# Designing an antibody Fv against an EthD family reductase

The target is an EthD family reductase from Gammaproteobacteria.

Target sequence: MNSLIVKYKKPDSVDDFMTAYQESHLPKVQQLKGLVSATYYLLDSDEDEFLMCIASFETSEALESALGSDIGQALAAEAEQLATRGLSISTATTYEVLK

Starting Fv, numbered sequentially along each chain: VH: EVQLVESGGGLVKPGGSLKLSCTASGFTFSSFLMSWVRQTPEKRLEWVAFIFNSGSLKYYPDTVKGRFTISRDNAENTLYLQMSSLKSEDTAIYYCARKDDEGIQYWGLGTTLTVSS VL: DIQMTQSPSSLSASLGGRVTITCKASQDVNNFLAWYQHKPGKGPRLLIHYANKLAPGIPSRFSGSGSGRDYSFSISNLEPEDVATYYCLQGFGQYSFGAGTKLELK

Predicted starting complex, target first:
């Protein structure tokens, strides 16, 4: 299983971020072709990071196809606008510890 | 006005390399996803690569993966396509394109690559 | 991968007439379907996005319809500047274009 990991630094306005994220961003995430699961985390540390999203696909090909789709491109553009203090994007291979 | 101007096309032998450039003006380049799309001699259109605003993510079809690299210099408003291990089926007109919410809204005039022995 | 079957490959029509071009996808593309016009020596031009929405600045004599796997594109009141090749593009998955339809005037 292959995952896209998006981490957001604490934005200038948390309320504006969360409104746009929940009302505009997350509904688009649900439309991604081949999406197996998506989970976001509100981070509790005093570190710079605020929110992390993990979106998982069965294969790297499915992940890449989703990123290159119209929905994936719209999500990427919106994420960059939401991330007023920045974001990081990485891909990962997922390994299960418990089955 | 939005302008995209491609350059760097030419004649290359199979197995060779070539780098295409696209100079952008009339918009904030760093705010947009950019793409390369090609038209084959058979008049087919094929998507070649996408690159995200910051250049952090790049995406390719299997036909060019491992041989082509898209990149951008946001300070110079320039998009690049580095092509290597070129094949005759890579012969095409290569278009620089800007992706908007509506679709691929702005295209350049293209630059021609010919791969021939 | 999603394959697009576009038809016809070419057609000829009279000024002021109406033409229709179709694209069939190998699987549902959920209205992520666009139509492009391409003339030699120019870049392609976006006409229709999301199956049936006009792109900015495109006249209403261009139209799109369809859903699921089956999509249609029409031009009414044909004008000389409509001589071009037309392509569909699906964006639900990895981008793929139809093979194109060359339009000529009689």
């Amino acid at each position: 299983m292959n995952s896209l990991i998006v981490k957001y630094k604490k934005p200038d306005s948390v309320d504006d971020f969360m409104t746009a994220y929940q009302e505009s961003h997350l509904p688009k995430v649900q439309q991604l072709k081949g999406l197996v699961s998506a989970t976001y985390y509100l981070l509790d540390s005093d570190e710079d990071e605020f929110l992390m999203c993990i979106a998982s696909f069965e294969t790297s090909e499915a992940l890449e196809s989703a990123l290159g789709s119209d929905i994936g491109q719209a999500l990427a553009a919106e994420a960059e606008q939401l991330a007023t203090r920045g974001l990081s994007i990485s891909t990962a291979t997922t390994y299960e510890v418990l089955k | 006005e939005v302008q995209l101007v491609e350059s760097g096309g030419g004649l290359v032998k199979p197995g060779g390399s070539l780098k295409l450039s696209c100079t952008a003006s009339g918009f904030t380049f760093s705010s947009f996803l950019m793409s390369w799309v090609r038209q084959t001699p058979e008049k087919r259109l094929e998507w070649v690569a996408f690159i995200f605003n910051s250049g952090s993510l790049k995406y390719y079809p299997d036909t060019v993966k491992g041989r082509f690299t898209i990149s951008r210099d946001n300070a110079e408003n320039t998009l690049y396509l580095q092509m290597s291990s070129l094949k005759s089926e890579d012969t095409a007109i290569y278009y620089c394109a800007r992706k908007d919410d509506e679709g691929i809204q702005y295209w350049g005039l293209g630059t021609t690559l010919t791969v021939s022995s | 991968d999603i394959q697009m079957t576009q038809s016809p490959s070419s057609l000829s029509a009279s000024l002021g007439g109406r033409v229709t071009i179709t694209c069939k996808a190998s699987q549902d593309v959920n209205n992520f379907l666009a139509w492009y016009q391409h003339k030699p020596g120019k870049g392609p031009r976006l006409l229709i996005h999301y199956a049936n929405k006009l792109a900015p600045g495109i006249p209403s004599r261009f139209s799109g319809s369809g859903s699921g796997r089956d999509y249609s594109f029409s031009i009414s009141n044909l004008e000389p500047e409509d001589v071009a090749t037309y392509y569909c593009l699906q964006g639900f998955g990895q981008y793929s274009f139809g093979a194109g339809t060359k339009l000529e005037l009689k």

All structures and outcomes here are computed predictions, with no measurement of binding behind them.

## Design 1: light F92->Y/Y95->F

The light F92->Y/Y95->F pair is predicted to weaken binding relative to the starting Fv, the initial baseline. Both positions lie in CDR-L3. The hydroxyl of light Y95 hydrogen-bonds to target D70 and Q73. Phenylalanine keeps the ring against target S69 and D70 but cannot make those bonds. At light 92, tyrosine stays beside target K33 and loses touch with I71. The missing hydroxyl is a plausible cause, although the two edits are not separated here. Neither is kept.

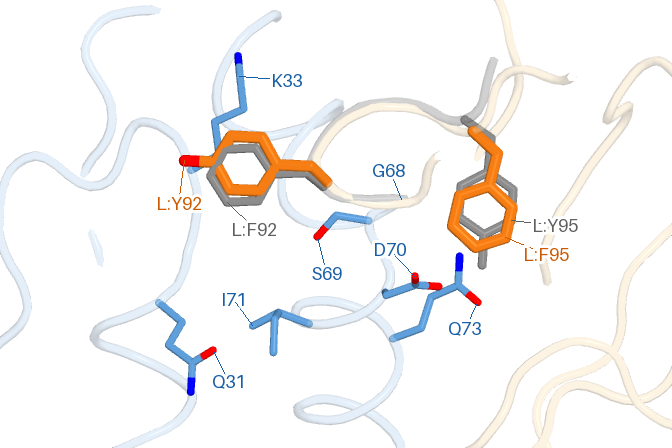
Light F92->Y/Y95->F near target K33, D70, I71 and Q73, with old side chains in gray, new ones in orange and target residues in blue. Each close-up shows one of several predicted models, with close polar atoms joined by dashes; some don't hold up in repeat predictions, and the text doesn't count them.

## Design 2: light Q94->P/Y95->K

Light Q94->P/Y95->K is predicted to be severely damaging. In the baseline, light Q94 rests against target S65 and makes a hydrogen bond to it involving the backbone, while light Y95 engages target S69, D70 and Q73. The variant cannot be placed reliably on the target, so its contacts are unknown. Proline restricts the backbone and lysine replaces a rigid ring with a flexible, charged chain, and either could disturb CDR-L3. The baseline stands.

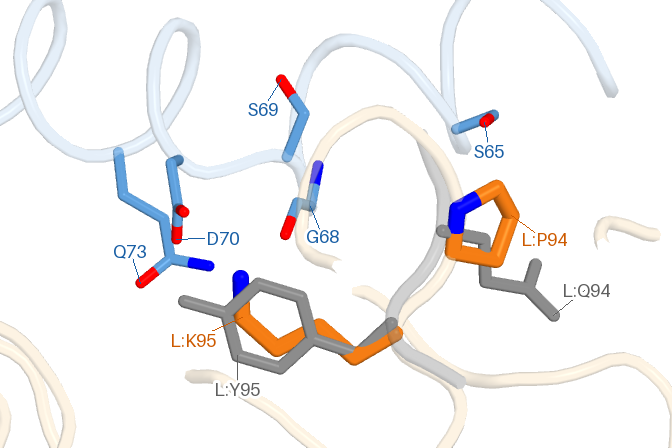
Light Q94->P/Y95->K, laid onto the baseline pose near target S65, S69, D70 and Q73.

## Design 3: heavy N53->L

Heavy N53->L is predicted to be tolerated, with no clear gain or loss. This CDR-H2 asparagine touches target E80, and leucine reaches A77 as well. Nearby contacts rearrange: heavy Y59 leaves target S65 and G68 for L67, which heavy F52 no longer touches. The added nonpolar contact may be offset by these shifts. The edit is not carried forward.

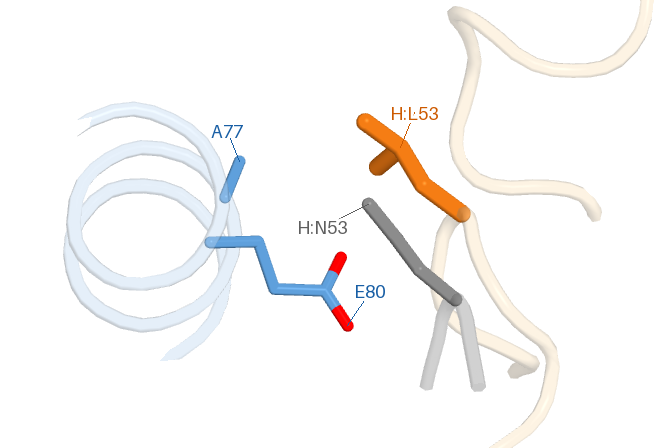
Heavy N53->L beside target A77 and E80.

## Design 4: heavy L33->M

Predicted binding is essentially unchanged by heavy L33->M, in CDR-H1. Methionine lies against target Q73 just as leucine does, while light Y95 loses its contact with target S69. The two side chains are nonpolar and similar in size, which probably makes them interchangeable here. The baseline keeps leucine.

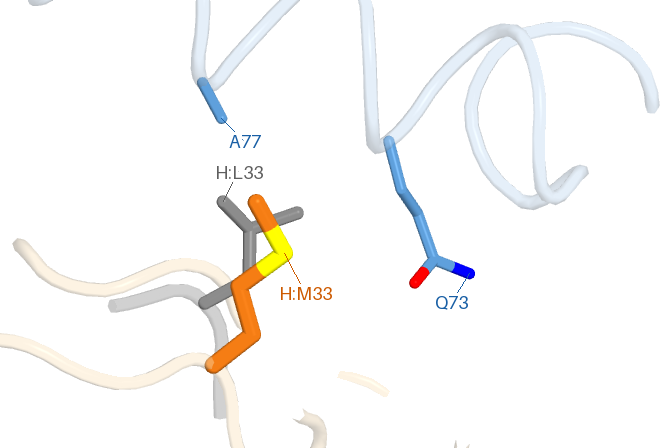
Heavy L33->M near target Q73 and A77.

## Design 5: light G91->Y

Light G91->Y is expected to reduce affinity sharply. The backbone of this CDR-L3 glycine hydrogen-bonds to the backbone of target D70, which requires a close approach. With tyrosine, the model finds no dependable binding arrangement. A bulky ring may not fit there, or the loop may need a conformation that glycine adopts more easily. Glycine stays.

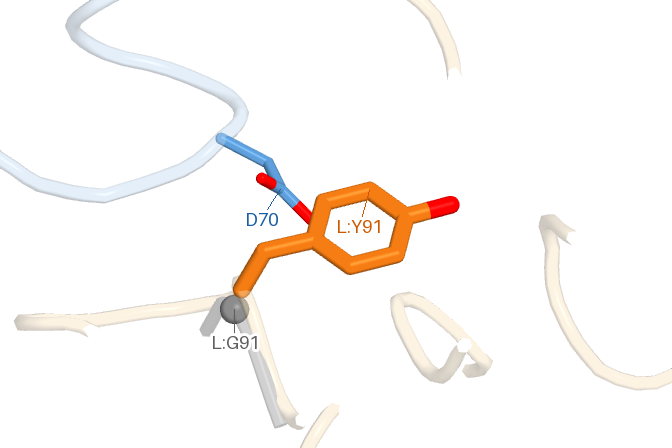
Light G91->Y, superimposed on the baseline pose beside target D70.

## Design 6: heavy F52->S/light F92->Y

Together, heavy F52->S/light F92->Y are predicted to strengthen binding. Heavy F52, in CDR-H2, lies against target L67 and A76. Serine gives up those contacts and hydrogen-bonds to target E80. Heavy S54 and S56 now bond to E80 too, while heavy N53 no longer leans on it and heavy Y59 withdraws from target E64 and S65. Light Y92 again touches target K33 without I71.

A carboxylate accepts hydrogen bonds from several directions, and removing the ring may let the loop gather its donors around E80. That is an attractive explanation, but neither edit is tested alone. Both enter the new baseline.

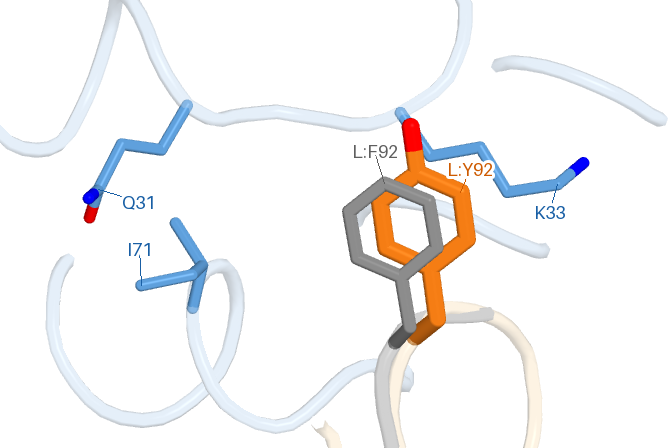
The light F92->Y edit near target Q31, K33 and I71.

## Design 7: heavy S56->D/light Y95->D

A large loss of affinity is expected from heavy S56->D/light Y95->D. In the baseline, heavy S56 hydrogen-bonds to target E80, and light Y95 to target D70 and Q73. The variant has no reliable modelled position. Each edit replaces a hydroxyl with a negative charge next to an acidic target residue, so repulsion is a reasonable inference at either site. Both are discarded.

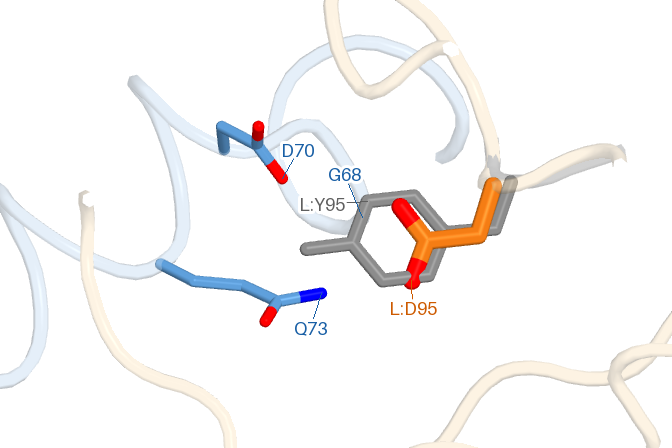
The light Y95->D edit near target G68, D70 and Q73.

## Design 8: heavy L57->F

Heavy L57->F is predicted to be advantageous. The CDR-H2 leucine touches target A76, on a helix, and I89, on a strand. Phenylalanine retains these contacts and extends to target E80, and heavy S56 gains a backbone hydrogen bond to E80. The broader ring probably fills the space between helix and strand more completely and may steady the loop. This design becomes the baseline.

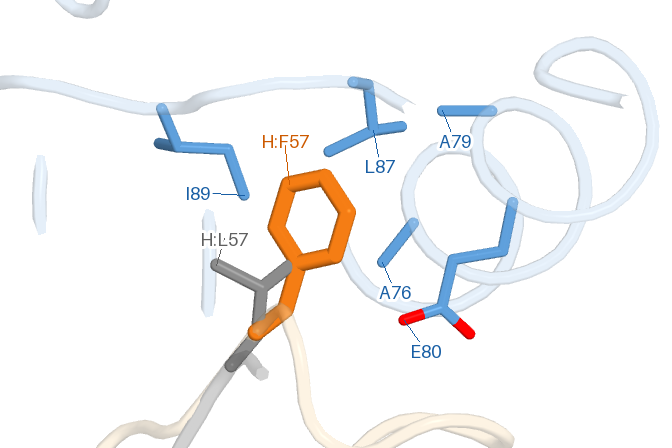
Heavy L57->F among target A76, E80, L87 and I89.

## Design 9: heavy S52->R/Y59->W

The CDR-H2 edits heavy S52->R/Y59->W are predicted to weaken binding greatly. Arginine touches target A76 and turns the serine's hydrogen bond to E80 into a salt bridge. However, heavy N53, S54 and S56 all lose their backbone hydrogen bonds to E80. Heavy W59 contacts target L67, as the tyrosine does.

The long arginine may hold the carboxylate away from the loop, trading a network of bonds for an ion pair, though tryptophan could also contribute. The baseline is unchanged.

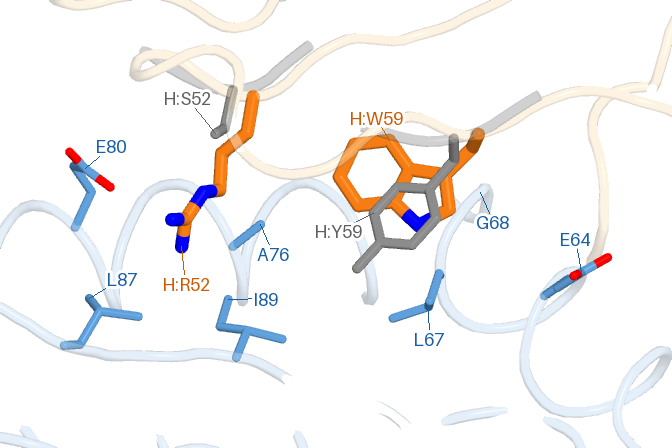
Heavy S52->R/Y59->W near target L67, A76 and E80.

## Design 10: heavy S56->T/light Q94->P

Heavy S56->T/light Q94->P is expected to enhance affinity. Threonine gives up the serine's hydrogen bonds to target E80 and, with its extra methyl group, meets I89. Proline remains against target S65 but loses the glutamine's hydrogen bonds to it. Elsewhere, framework residue heavy W47 reaches target G68, and heavy Y59 moves from target L67 to E64 and G68. Heavy D62 is also no longer close to the like-charged target E64.

Better nonpolar fit, a stiffer CDR-L3 and less repulsion may outweigh the lost bonds, but the credit cannot be divided. Since proline is accommodated here, lysine becomes the likelier problem in design 2. Both edits join the baseline.

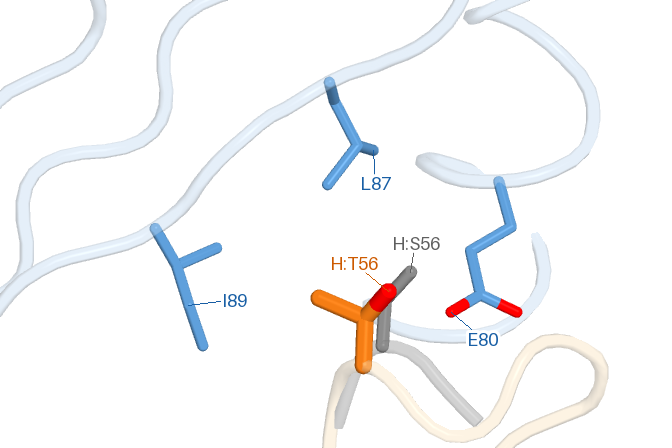
The heavy S56->T edit near target E80, L87 and I89.

## Design 11: light G91->Y

On the current baseline, light G91->Y is predicted to be highly damaging. Tyrosine keeps the backbone hydrogen bond to target D70 and adds side-chain contact with it, but the Fv shifts on the target. Light Y95 no longer rests against D70 and loses its hydrogen bond to target Q73. As in design 5, there seems to be too little room for a ring, and the edit is rejected.

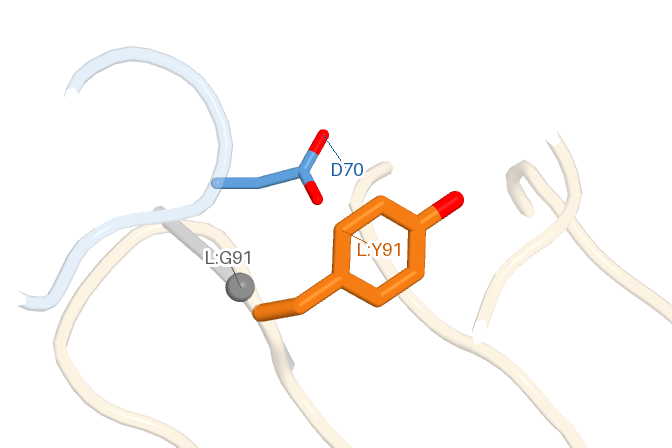
Light G91->Y beside target D70.

## Design 12: heavy N53->L

In this background, heavy N53->L is predicted to strengthen binding. Leucine preserves the backbone hydrogen bond to target E80 while its side chain lies along A77, E80 and Q81. Heavy T56 also gains contact with target L87, and light Y95 with target Q73.

The same edit is neutral in design 3, where heavy 52 is still phenylalanine. The intervening edits probably seat CDR-H2 so that leucine can cover more of the helix, which shows why a neutral edit can be worth retesting. Leucine is carried into the baseline.

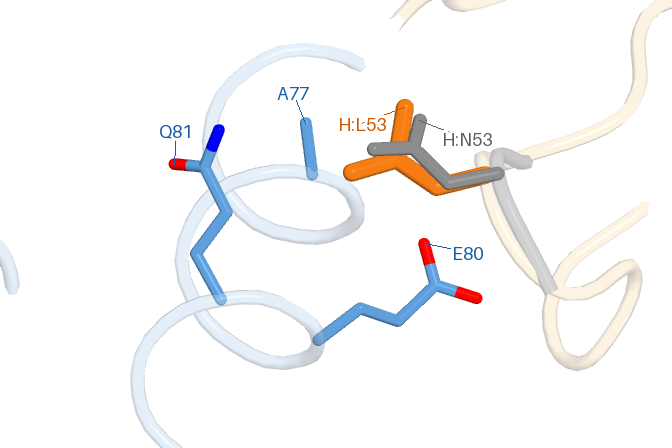
Heavy N53->L beside target A77, E80 and Q81.

## Design 13: light Y95->R

Light Y95->R is expected to reduce affinity. The tyrosine hydrogen-bonds to target D70 and sits against D70 and Q73. Arginine forms a salt bridge with D70 and a hydrogen bond with Q73, but lacks the ring's close fit. Heavy K99, in CDR-H3, loses its own salt bridge to D70, so arginine appears to displace an existing partner. Heavy W47 also parts from target G68, and light Q27 from target K33. Tyrosine is retained.

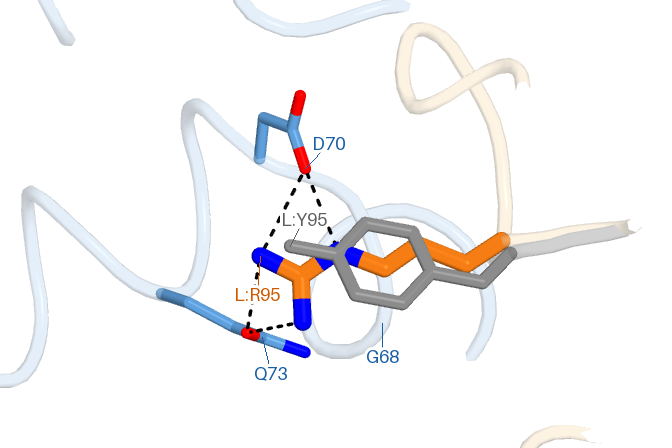
Light Y95->R near target G68, D70 and Q73.

## Design 14: heavy L53->W

Weaker binding is predicted for heavy L53->W. Tryptophan touches target A77, E80 and Q81 and keeps the backbone hydrogen bond to E80, just as leucine does. The contacts therefore do not explain the loss, although the extra bulk reaches no new partner. The baseline keeps leucine.

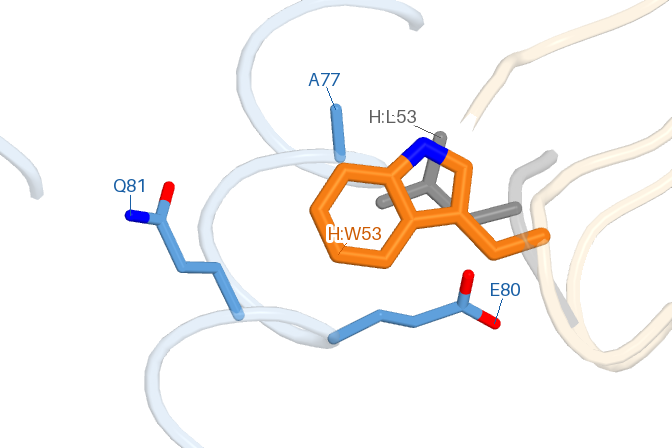
Heavy L53->W beside target A77, E80 and Q81.

## Design 15: light Q27->D/G93->L

Light Q27->D/G93->L is predicted to be damaging. In CDR-L1, aspartate converts a hydrogen bond with target K33 into a salt bridge. In CDR-L3, where glycine only grazes target S65, G68 and S69, leucine presses against S65 and G68 and makes a backbone hydrogen bond to S69.

The whole Fv shifts, however. Heavy F57 gains target E64 and S65, and heavy F50 moves from target Q73 to G68, while heavy L33 loses target A77 and heavy W47 loses G68. Leucine may act as a wedge, though its effect is not separated from that of aspartate. Neither edit is kept.

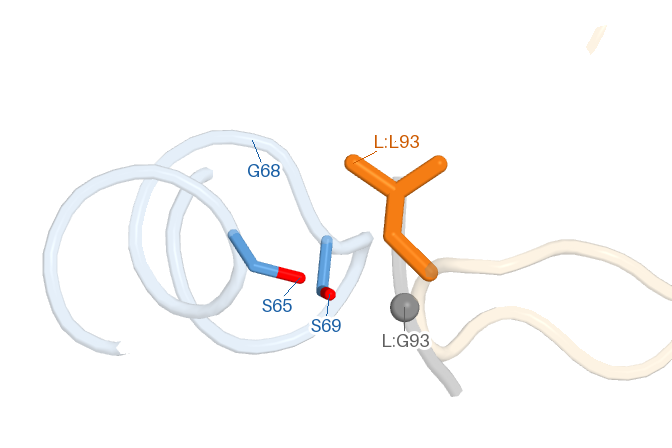
The light G93->L edit near target S65, G68 and S69.

## The resulting Fv

Design 12 is the best overall, carrying heavy F52->S/N53->L/S56->T/L57->F and light F92->Y/Q94->P. It is predicted to bind far better than the starting Fv, and its interface is modelled with confidence.

Final sequence: VH: EVQLVESGGGLVKPGGSLKLSCTASGFTFSSFLMSWVRQTPEKRLEWVAFISLSGTFKYYPDTVKGRFTISRDNAENTLYLQMSSLKSEDTAIYYCARKDDEGIQYWGLGTTLTVSS VL: DIQMTQSPSSLSASLGGRVTITCKASQDVNNFLAWYQHKPGKGPRLLIHYANKLAPGIPSRFSGSGSGRDYSFSISNLEPEDVATYYCLQGYGPYSFGAGTKLELK

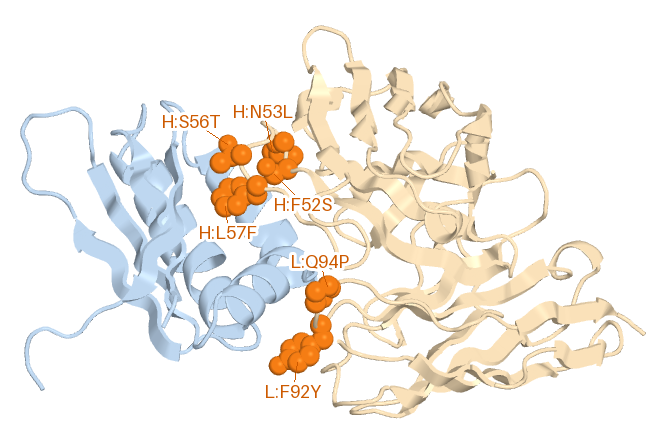
The final complex, with the target in pale blue, the Fv in pale orange and side chains that differ from the start as orange spheres.

## What this target wants from a binder

The predictions favor a binder that holds two acidic target residues, D70 and E80. At D70, they favor light G91 for backbone pairing, heavy K99 for a salt bridge and light Y95 for both its ring and its hydroxyl. At E80, they favor a compact set of donors: serines at heavy 52 and 54, supported by the loop backbone.

Around these anchors, the preferred side chains are largely nonpolar and fitted to the space. Heavy L53 covers target A77 and Q81, heavy F57 spans target A76 and I89, and heavy T56 meets target L87 and I89. Leucine or methionine suits heavy 33, beside target Q73. Light Y92, near target K33, and light P94, near target S65, are compatible, though their separate value is unknown.

The predictions disfavor tyrosine at light 91, arginine at light 95 and tryptophan at heavy 53. Paired edits also suggest avoiding other replacements of light Y95, bulk at heavy 52 or light 93, and acidic side chains facing target D70 or E80. New salt bridges deserve caution, since every design that introduces one also loses established contacts and is predicted to bind less well.